# Review of an antibody Fv designed against an archaeal OB domain-containing protein

Target, an OB domain-containing protein from Archaea: MANKRARRRGILKSSVQRLQVKDLKPNRPINRLDLIVLRVYPRRLIYSETYTGPVAAACGRDETGLVGIILWNEQIDLIRIGDIIRFESGWCQMRDGELVVSTGLHGKLRIIDR

Starting Fv, with the heavy chain (HC) and light chain (LC) each numbered sequentially: VH: QVQLQESGAEVMKPGASVKISCKATGYVDSDYYMEWMKQRPGGGLEYIGEIYLGSGSTYYNEKFKGKATFTADTSSNTAYMQLSSLTSEDSAVYYCARGFLALAYWGQGTTLTVSS VL: DIELTQSPATLSVTPGDSVSLSCRASQSVYEVLHWYQQKSHEPPRLLIKYAEFLASGIPSRFSGSGSGTDFTLSINSVETEDFGMYFCGQNYTNLITFGGGTKLEIK

Backbone model:
């Protein structure tokens, strides 16, 4: 009886792998993060050793806070204000005094509600 | 942590040009915009425009096209604003500012006085 | 251009009073409105980003609310260091615009 309740709480914790904005830390991977998109700023071209192409800054939130977003290439045209988006295996960094999330090297970005 | 240091106060004659600098220090990458604002004495803030330091790409408030010109030196993390054909209307404090979402970092301001 | 109209133009208070400052946009900026403080002979300082989120290092007596066209900055129990100018600003569009400001002064 007690183990069934403890297992259910443990299973519930493991099935809730989603981070919240308040839990983000710079220079850390993101298993899963869901955000509503508040703004997508105009794109710009960058030329770096690791990436050449368009980039856009954006802003998202959940019920716990506000976070910056970096969108790469085709992600920019995918995302609209009001979308609920999901990062999987993403990356968190500090930029200009803001926590900022992106897909990083290996992450994925999906629209989960429009 | 970013700090923005502007060049010193300027006193200029009408018709001259002036170049104001804004140097970023701290742990700063070059992949950012620098925003420029004008503030007349006792007045509000007026947006002049921006430069993206990575490429030199610019955007100007239409009101300041032909008046302001932005350039940048990425090796020194310094942005520049040149004001041309100065008049008394150009007497103001000029700010550079930046931030990822909102303007979190501001220079100390450059006072420009254009005296006839 | 998105025009931001601030009211009142001047607010005279005694330290310890609680106050609210208004900013009204000529068209919706959603949540993309920020609040700045400017003391005499100083650059502006970011207080509130995206209508309601405190900037780093800002005391919790400051708060913001609103969306769309109507926004409020509130100061709970004004301190002597809070006197100065307060501006709203939007960057929803590429053309950043600011309100005319509200002066918070000692009564």
């Amino acid at each position: 009886m007690a183990n069934k309740r403890a297992r259910r709480r443990g299973i519930l914790k493991s099935s809730v792998q989603r981070l919240q904005v308040k839990d983000l830390k710079p220079n850390r991977p993101i298993n899963r993060l869901d955000l509503i998109v508040l703004r997508v700023y105009p794109r710009r071209l960058i030329y770096s050793e690791t990436y050449t192409g368009p980039v856009a800054a954006a802003c998202g939130r959940d019920e716990t806070g506000l976070v910056g977003i970096i969108l790469w290439n085709e992600q920019i045209d995918l995302i609209r204000i009001g979308d609920i988006i999901r990062f999987e295996s993403g990356w968190c960094q500090m930029r200009d005094g803001e926590l900022v999330v992106s897909t990083g090297l290996h992450g994925k970005l999906r629209i989960i509600d429009r | 942590q970013v700090q923005l240091q502007e060049s010193g106060a300027e006193v200029m004659k009408p018709g001259a040009s002036v170049k104001i600098s804004c140097k970023a220090t701290g742990y700063v990458d070059s992949d950012y915009y620098m925003e420029w604002m004008k503030q007349r004495p006792g007045g509000g803030l007026e947006y002049i425009g921006e430069i993206y330091l990575g490429s030199g790409s610019t955007y100007y408030n239409e009101k300041f096209k032909g008046k302001a010109t932005f350039t940048a030196d990425t090796s020194s993390n310094t942005a520049y604003m040149q004001l041309s054909s100065l008049t008394s209307e150009d007497s103001a404090v000029y700010y550079c500012a930046r931030g990822f979402l909102a303007l979190a970092y501001w220079g100390q301001g450059t006072t420009l006085t254009v005296s006839s | 251009d998105i025009e931001l109209t601030q009211s009142p133009a001047t607010l005279s208070v005694t330290p310890g009073d609680s106050v609210s400052l208004s900013c009204r946009a000529s068209q919706s900026v959603y949540e993309v409105l920020h609040w700045y403080q400017q003391k005499s002979h100083e650059p502006p300082r970011l207080l509130i980003k995206y209508a309601e989120f405190l900037a780093s290092g800002i005391p919790s007596r400051f708060s913001g609310s609103g969306s769309g066209t109507d926004f409020t900055l509130s100061i709970n129990s004004v301190e002597t260091e809070d006197f100065g100018m307060y501006f709203c600003g939007q960057n929803y569009t590429n053309l950043i615009t600011f309100g005319g400001g509200t002066k918070l002064e000692i009564k």

All structures and binding outcomes here are predictions from a modeled interface, not measurements.

Mutant 1. HC Y52Q with LC Y50F was predicted to bind far worse than the starting design. HC Y52 had rested against target I46, while LC Y50 had contacted target L38, R39, C59 and L66 and hydrogen-bonded to Y41. Phenylalanine lacks the hydroxyl for that bond, but the mutant could not be placed reliably and neither mutation could be singled out.

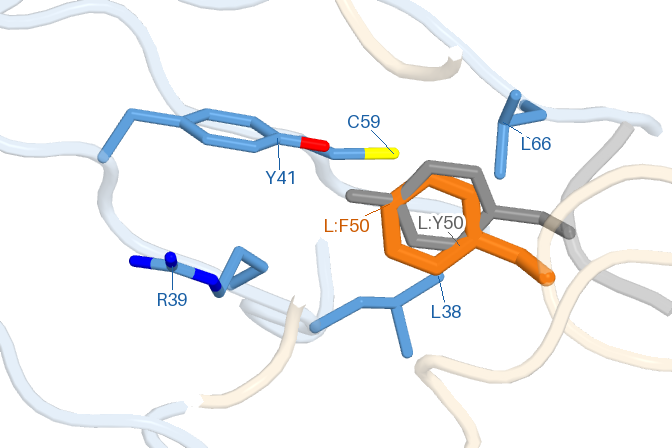
LC Y50F, with the old side chain in gray, the new one in orange and target L38, R39, Y41, C59 and L66 in blue. Only one of the repeated predictions is pictured each time, with dashes for its possible hydrogen bonds; the discussion ignores those that don't recur across predictions.

Mutant 2. With HC Y52W and HC F100A, predicted affinity was far lower. F100, in CDR-H3, had lain against target A57, G68, I70, E98 and V100. Alanine would leave this largely nonpolar patch uncovered, though the bulkier tryptophan may also have contributed. The modeled complex was too uncertain to tell.

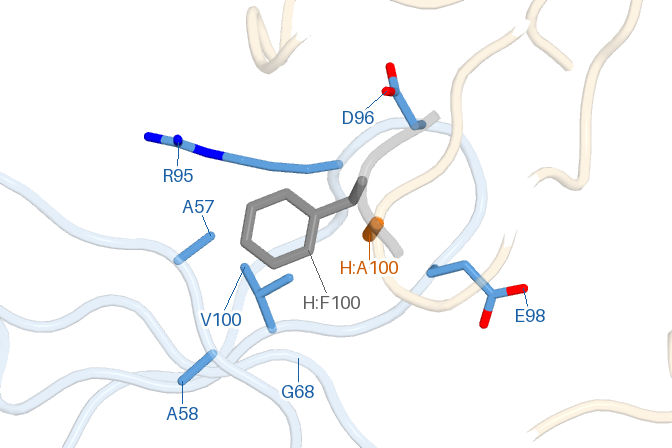
HC F100A beside target A57, G68, E98 and V100.

Mutant 3. HC D31E and LC E52D together ranked far lower, with no dependable binding mode. HC D31 had formed a salt bridge and a backbone hydrogen bond with target R95, and LC E52 a salt bridge with target R61. Both mutations preserved charge, so side-chain reach may have mattered at one site or both.

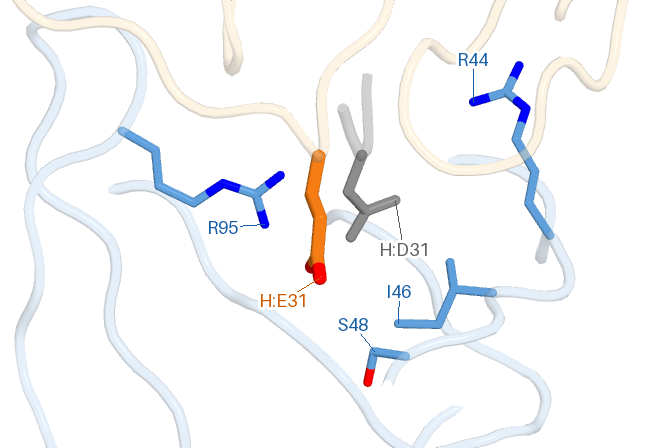
HC D31E near target R44, I46 and R95.

Mutant 4. Combining HC L101Q with LC Y92F made predicted binding much weaker and left the placement unresolved. HC L101 had nestled among target C59, L66, G68 and E98, with a backbone hydrogen bond to Y41. A polar amide plausibly suited that site poorly. LC Y92 had held target R39 through packing and a backbone bond, both of which phenylalanine could in principle retain.

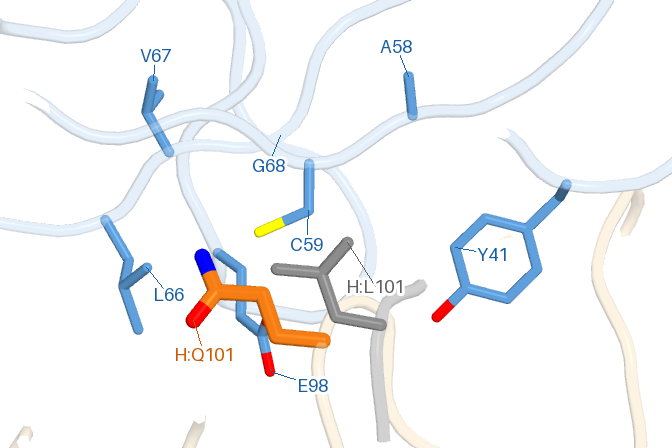
HC L101Q among target Y41, C59, L66, G68 and E98.

Mutant 5. LC N91H with LC Y92W was predicted to bind better, and the pair became the working design. In CDR-L3, N91 had only grazed target R39 and Y41, whereas H91 made a backbone hydrogen bond to R39. W92 kept the tyrosine's contacts with R39, and its larger ring also reached target I81. Either gain could explain the result.

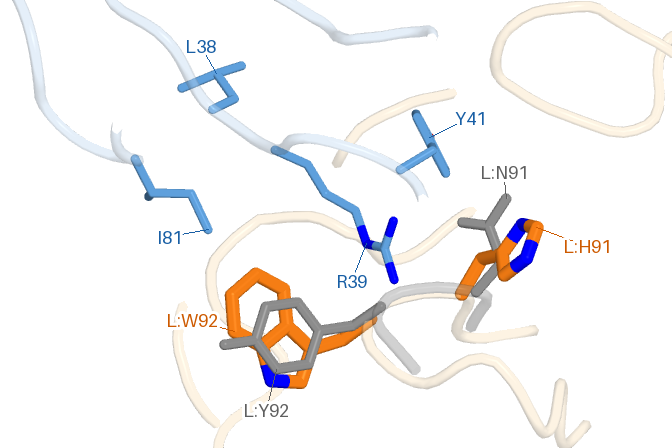
LC Y92W and LC N91H with target L38, R39, Y41 and I81.

Mutant 6. HC Y27N plus HC L101M ranked far below the working design. Y27 had only brushed target M94, so suspicion fell more on the central position 101, where flexible, unbranched methionine may have fitted less well. No trustworthy structure emerged to check this.

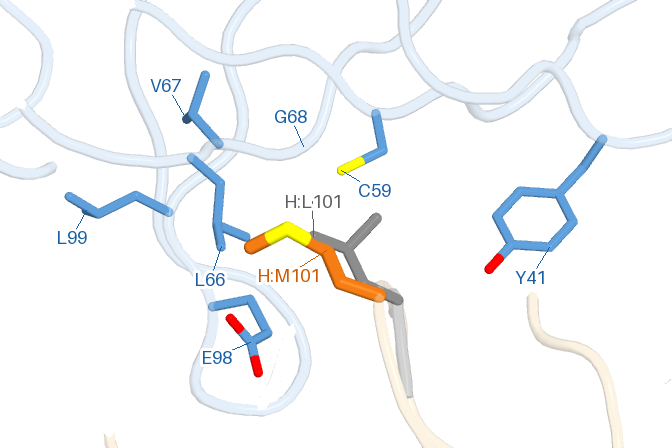
HC L101M near target Y41, C59, L66 and E98.

Mutant 7. Predicted affinity rose with HC Y52L and LC N94D, and both were carried forward. HC L52 leaned on target R44, as the tyrosine had in the working design. LC N94 had made only slight contact with target R39 and P42, but D94 formed a salt bridge with R39. The new charge pair was the likelier source of the gain, though it was not tested alone.

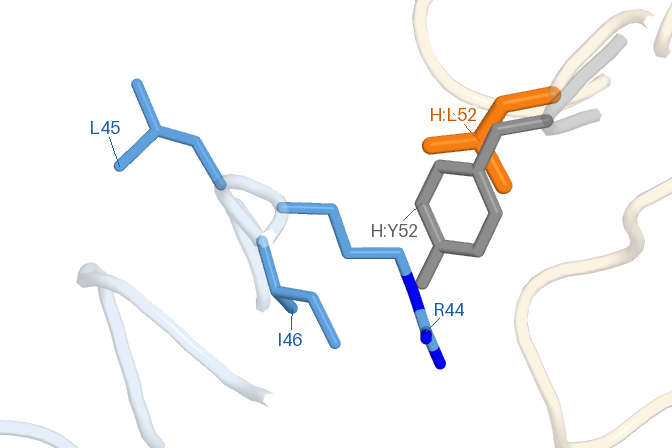
HC Y52L alongside target R44, L45 and I46.

Mutant 8. HC Y33V with HC L101M was predicted to destabilize the complex severely, and no credible arrangement was found. Valine removed the ring that HC Y33 had laid against target R44. Methionine at 101 had now featured in two large losses, which strengthened the case against it without proving it.

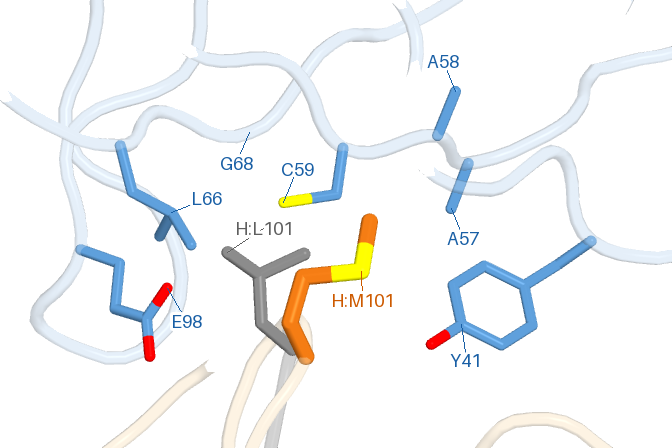
HC L101M with target Y41, A57, C59, L66 and G68.

Mutant 9. HC Y32S and HC S55N gave stronger predicted binding and joined the working design. In CDR-H1, Y32 had scarcely met target D96, while the small serine hydrogen-bonded to it. In CDR-H2, S55 had lacked a steady partner, while the longer asparagine bonded to the backbone of target L45. HC D31 also gained a salt bridge with target R95, so the benefit may have been shared among these polar contacts.

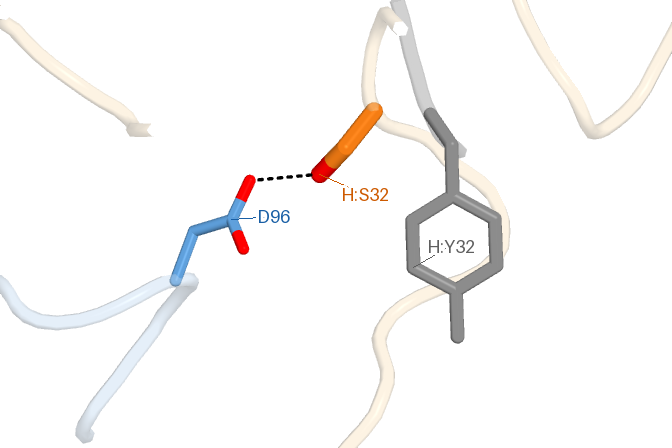
HC Y32S next to target D96.

Mutant 10. HC Y27V, HC D29Y, LC Y30H and LC F53Y together ranked higher, and all were kept. V27 gave up a hydrogen bond to the backbone of target M94. Y29 still lay against target R95, without the aspartate's salt bridge. LC position 30 had no steady contact before or after. LC Y53 stayed on target G65 and L66 but left R61, which also lost its salt bridge to LC E52. These changes, mostly losses, did not explain the improvement.

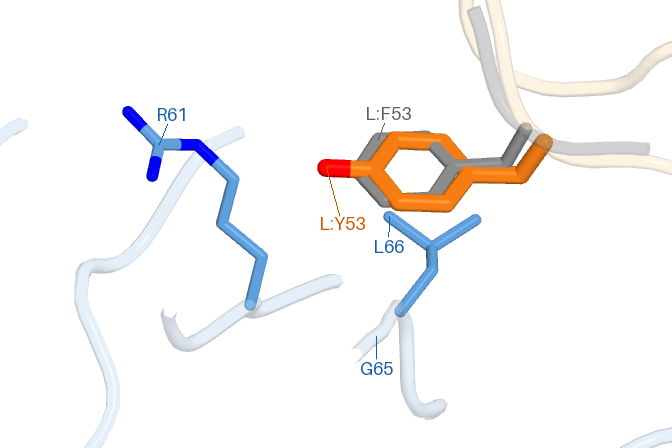
LC F53Y beside target R61, G65 and L66.

Mutant 11. For HC Y29R with HC L101I, predicted binding was far weaker. R29 stayed against target R95 but brought two positive charges together, a likely source of repulsion. I101 kept target C59, added packing with Y41 and a backbone hydrogen bond to E98, and lost L66 and G68.

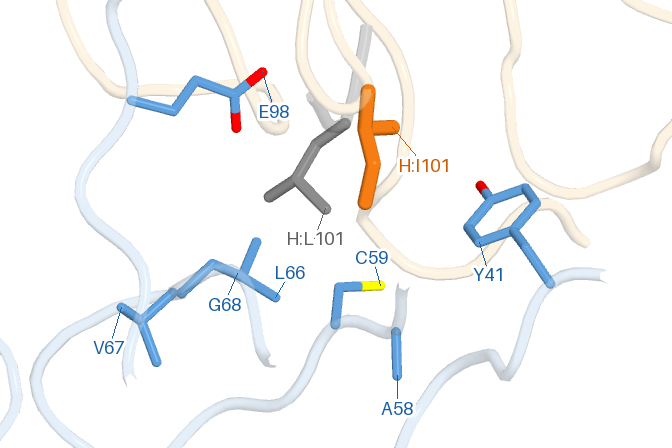
HC L101I among target Y41, C59, L66, G68 and E98.

Mutant 12. HC Y33R and LC D94E left predicted affinity about unchanged, and neither was adopted. HC R33 no longer rested on target R44 and only skimmed A57. LC E94 stayed against target P42 but moved its salt bridge from R39 to R44. HC E50 also paired with R44, while HC D31 lost its bonds to that arginine and picked up target V55. The new acidic partners may have offset the losses.

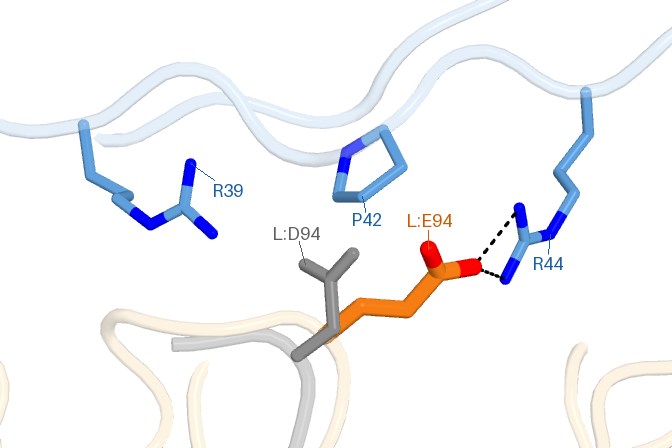
LC D94E with target R39, P42 and R44.

Mutant 13. HC Y29S with HC F100L was predicted to bind worse. S29 hardly reached target R95. F100 had spanned target A57, G68, I69, I70, R95, E98 and V100, of which leucine retained only A57 and E98. HC Y105 also lost its hydrogen bond to the backbone of target G97. As in mutant 2, the result suggested a need for the ring at 100, although the serine may have cost something too.

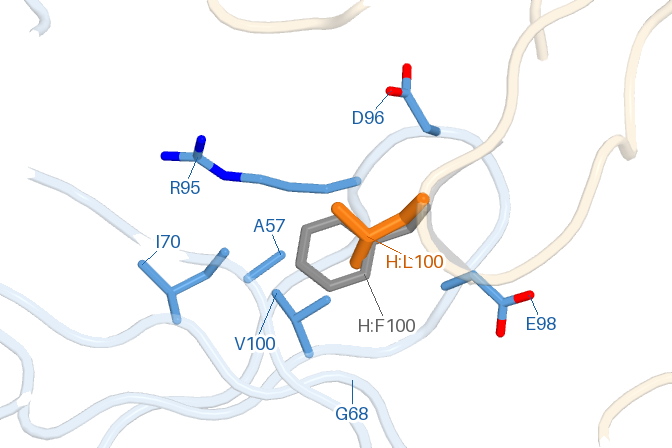
HC F100L near target A57, G68, I70, R95, E98 and V100.

Mutant 14. HC L52T and HC L101S lowered predicted affinity sharply, leaving no reliable model of the complex. Both replaced leucine with a smaller, polar residue. That probably thinned the packing against target R44 at position 52, and against C59, L66, G68 and E98 at position 101.

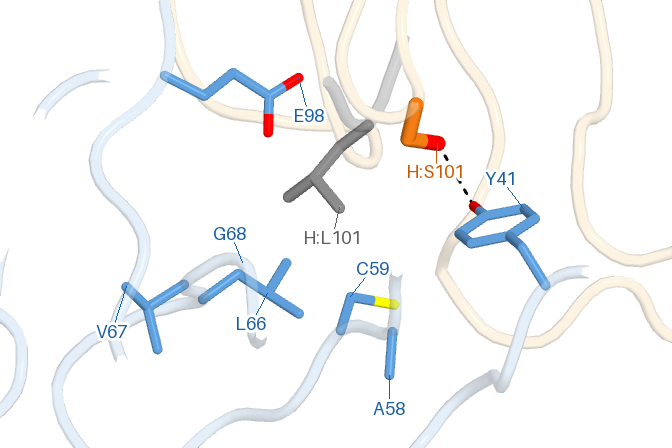
HC L101S with target C59, L66, G68 and E98.

Mutant 15. The mutant carrying HC L52D and HC A104R ranked far lower. Despite its complementary charge, D52 made no salt bridge with target R44, and only grazed it and L45. Where A104 had brushed target D96, R104 lay against G97. Also lost were the HC D31 salt bridge to target R44, the HC Y105 bond to G97 and the LC H91 contact with Y41, suggesting a disturbance across several loops.

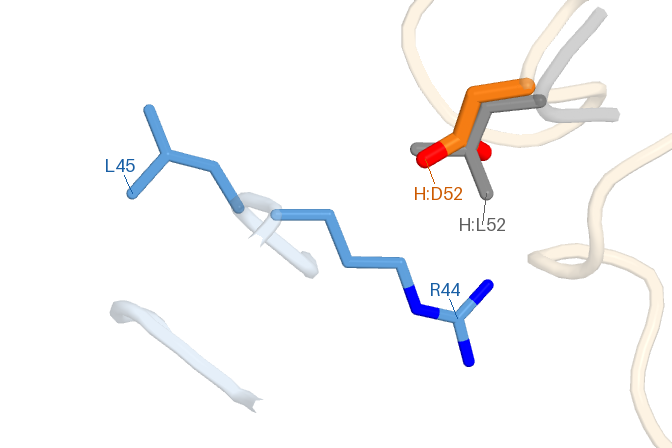
HC L52D near target R44 and L45.

Mutant 16. With HC Y33D and HC L101I, predicted binding was about level, so the working design stood. D33 replaced ring packing with a salt bridge to target R44, while HC D31 lost its own. I101 kept target C59, L66 and E98, dropped G68 and made a backbone hydrogen bond to Y41. Isoleucine thus appeared tolerable, pointing to Y29R as the likelier problem in mutant 11.

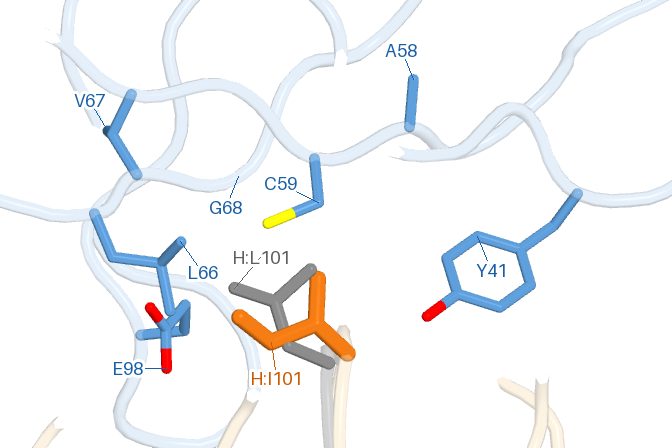
HC L101I beside target Y41, C59, L66 and E98.

Mutant 17. HC L52Q with LC D94Y was predicted to destabilize the complex. HC Q52 exchanged packing against target R44 for a hydrogen bond to the L45 backbone. LC Y94 remained on target P42 but could not keep the salt bridge with R39, and HC D31 lost its bridge to R44. The missing charge pairs probably outweighed the new bond.

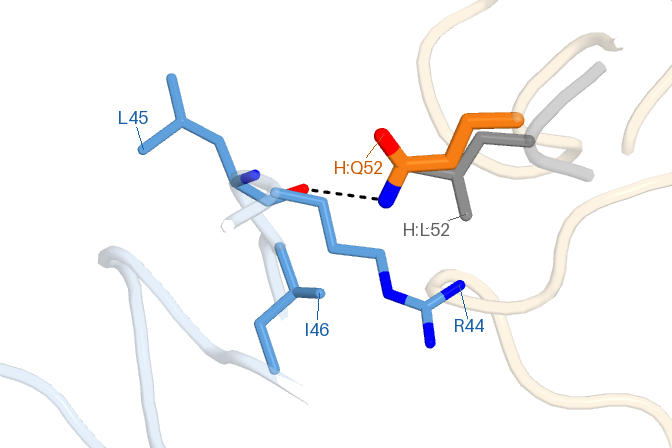
HC L52Q alongside target R44, L45 and I46.

Mutant 10 was the best design overall, ranking far above the start with a confidently predicted interface. It carried HC Y27V, D29Y, Y32S, Y52L and S55N, and LC Y30H, F53Y, N91H, Y92W and N94D.

Final sequence: VH: QVQLQESGAEVMKPGASVKISCKATGVVYSDSYMEWMKQRPGGGLEYIGEILLGNGSTYYNEKFKGKATFTADTSSNTAYMQLSSLTSEDSAVYYCARGFLALAYWGQGTTLTVSS VL: DIELTQSPATLSVTPGDSVSLSCRASQSVHEVLHWYQQKSHEPPRLLIKYAEYLASGIPSRFSGSGSGTDFTLSINSVETEDFGMYFCGQHWTDLITFGGGTKLEIK

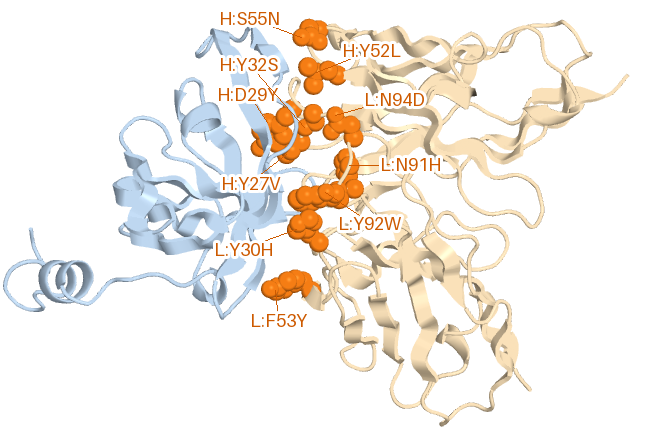
The whole final complex, with the target in pale blue, the binder in pale orange and side chains that differ from the start as orange spheres.

Although mutations were never tested singly, the predictions favored a nonpolar center: an aromatic ring at HC 100 over target A57, I70 and V100, and leucine or possibly isoleucine at HC 101 against C59 and L66. Beside it, the best design kept LC Y50 bonded to target Y41, and LC K49 and HC R98 paired with target E98 and D96.

Around that center, the predictions favored packing and well-placed acids against the target's arginines. Target R39 was served by LC H91, W92 and D94, R44 by HC D31, Y33 and L52, and R95 by HC Y29 and D31. Small polar residues at HC 32 and 55 supplied hydrogen bonds to target D96 and L45. HC 33 appeared able to take either charge, and the salt bridge to target R61 seemed dispensable. The predictions argued against shrinking HC 100, putting methionine or polar residues at HC 101, replacing HC L52 with a polar or acidic residue, removing the acid at LC 94, and setting a positive charge against target R95.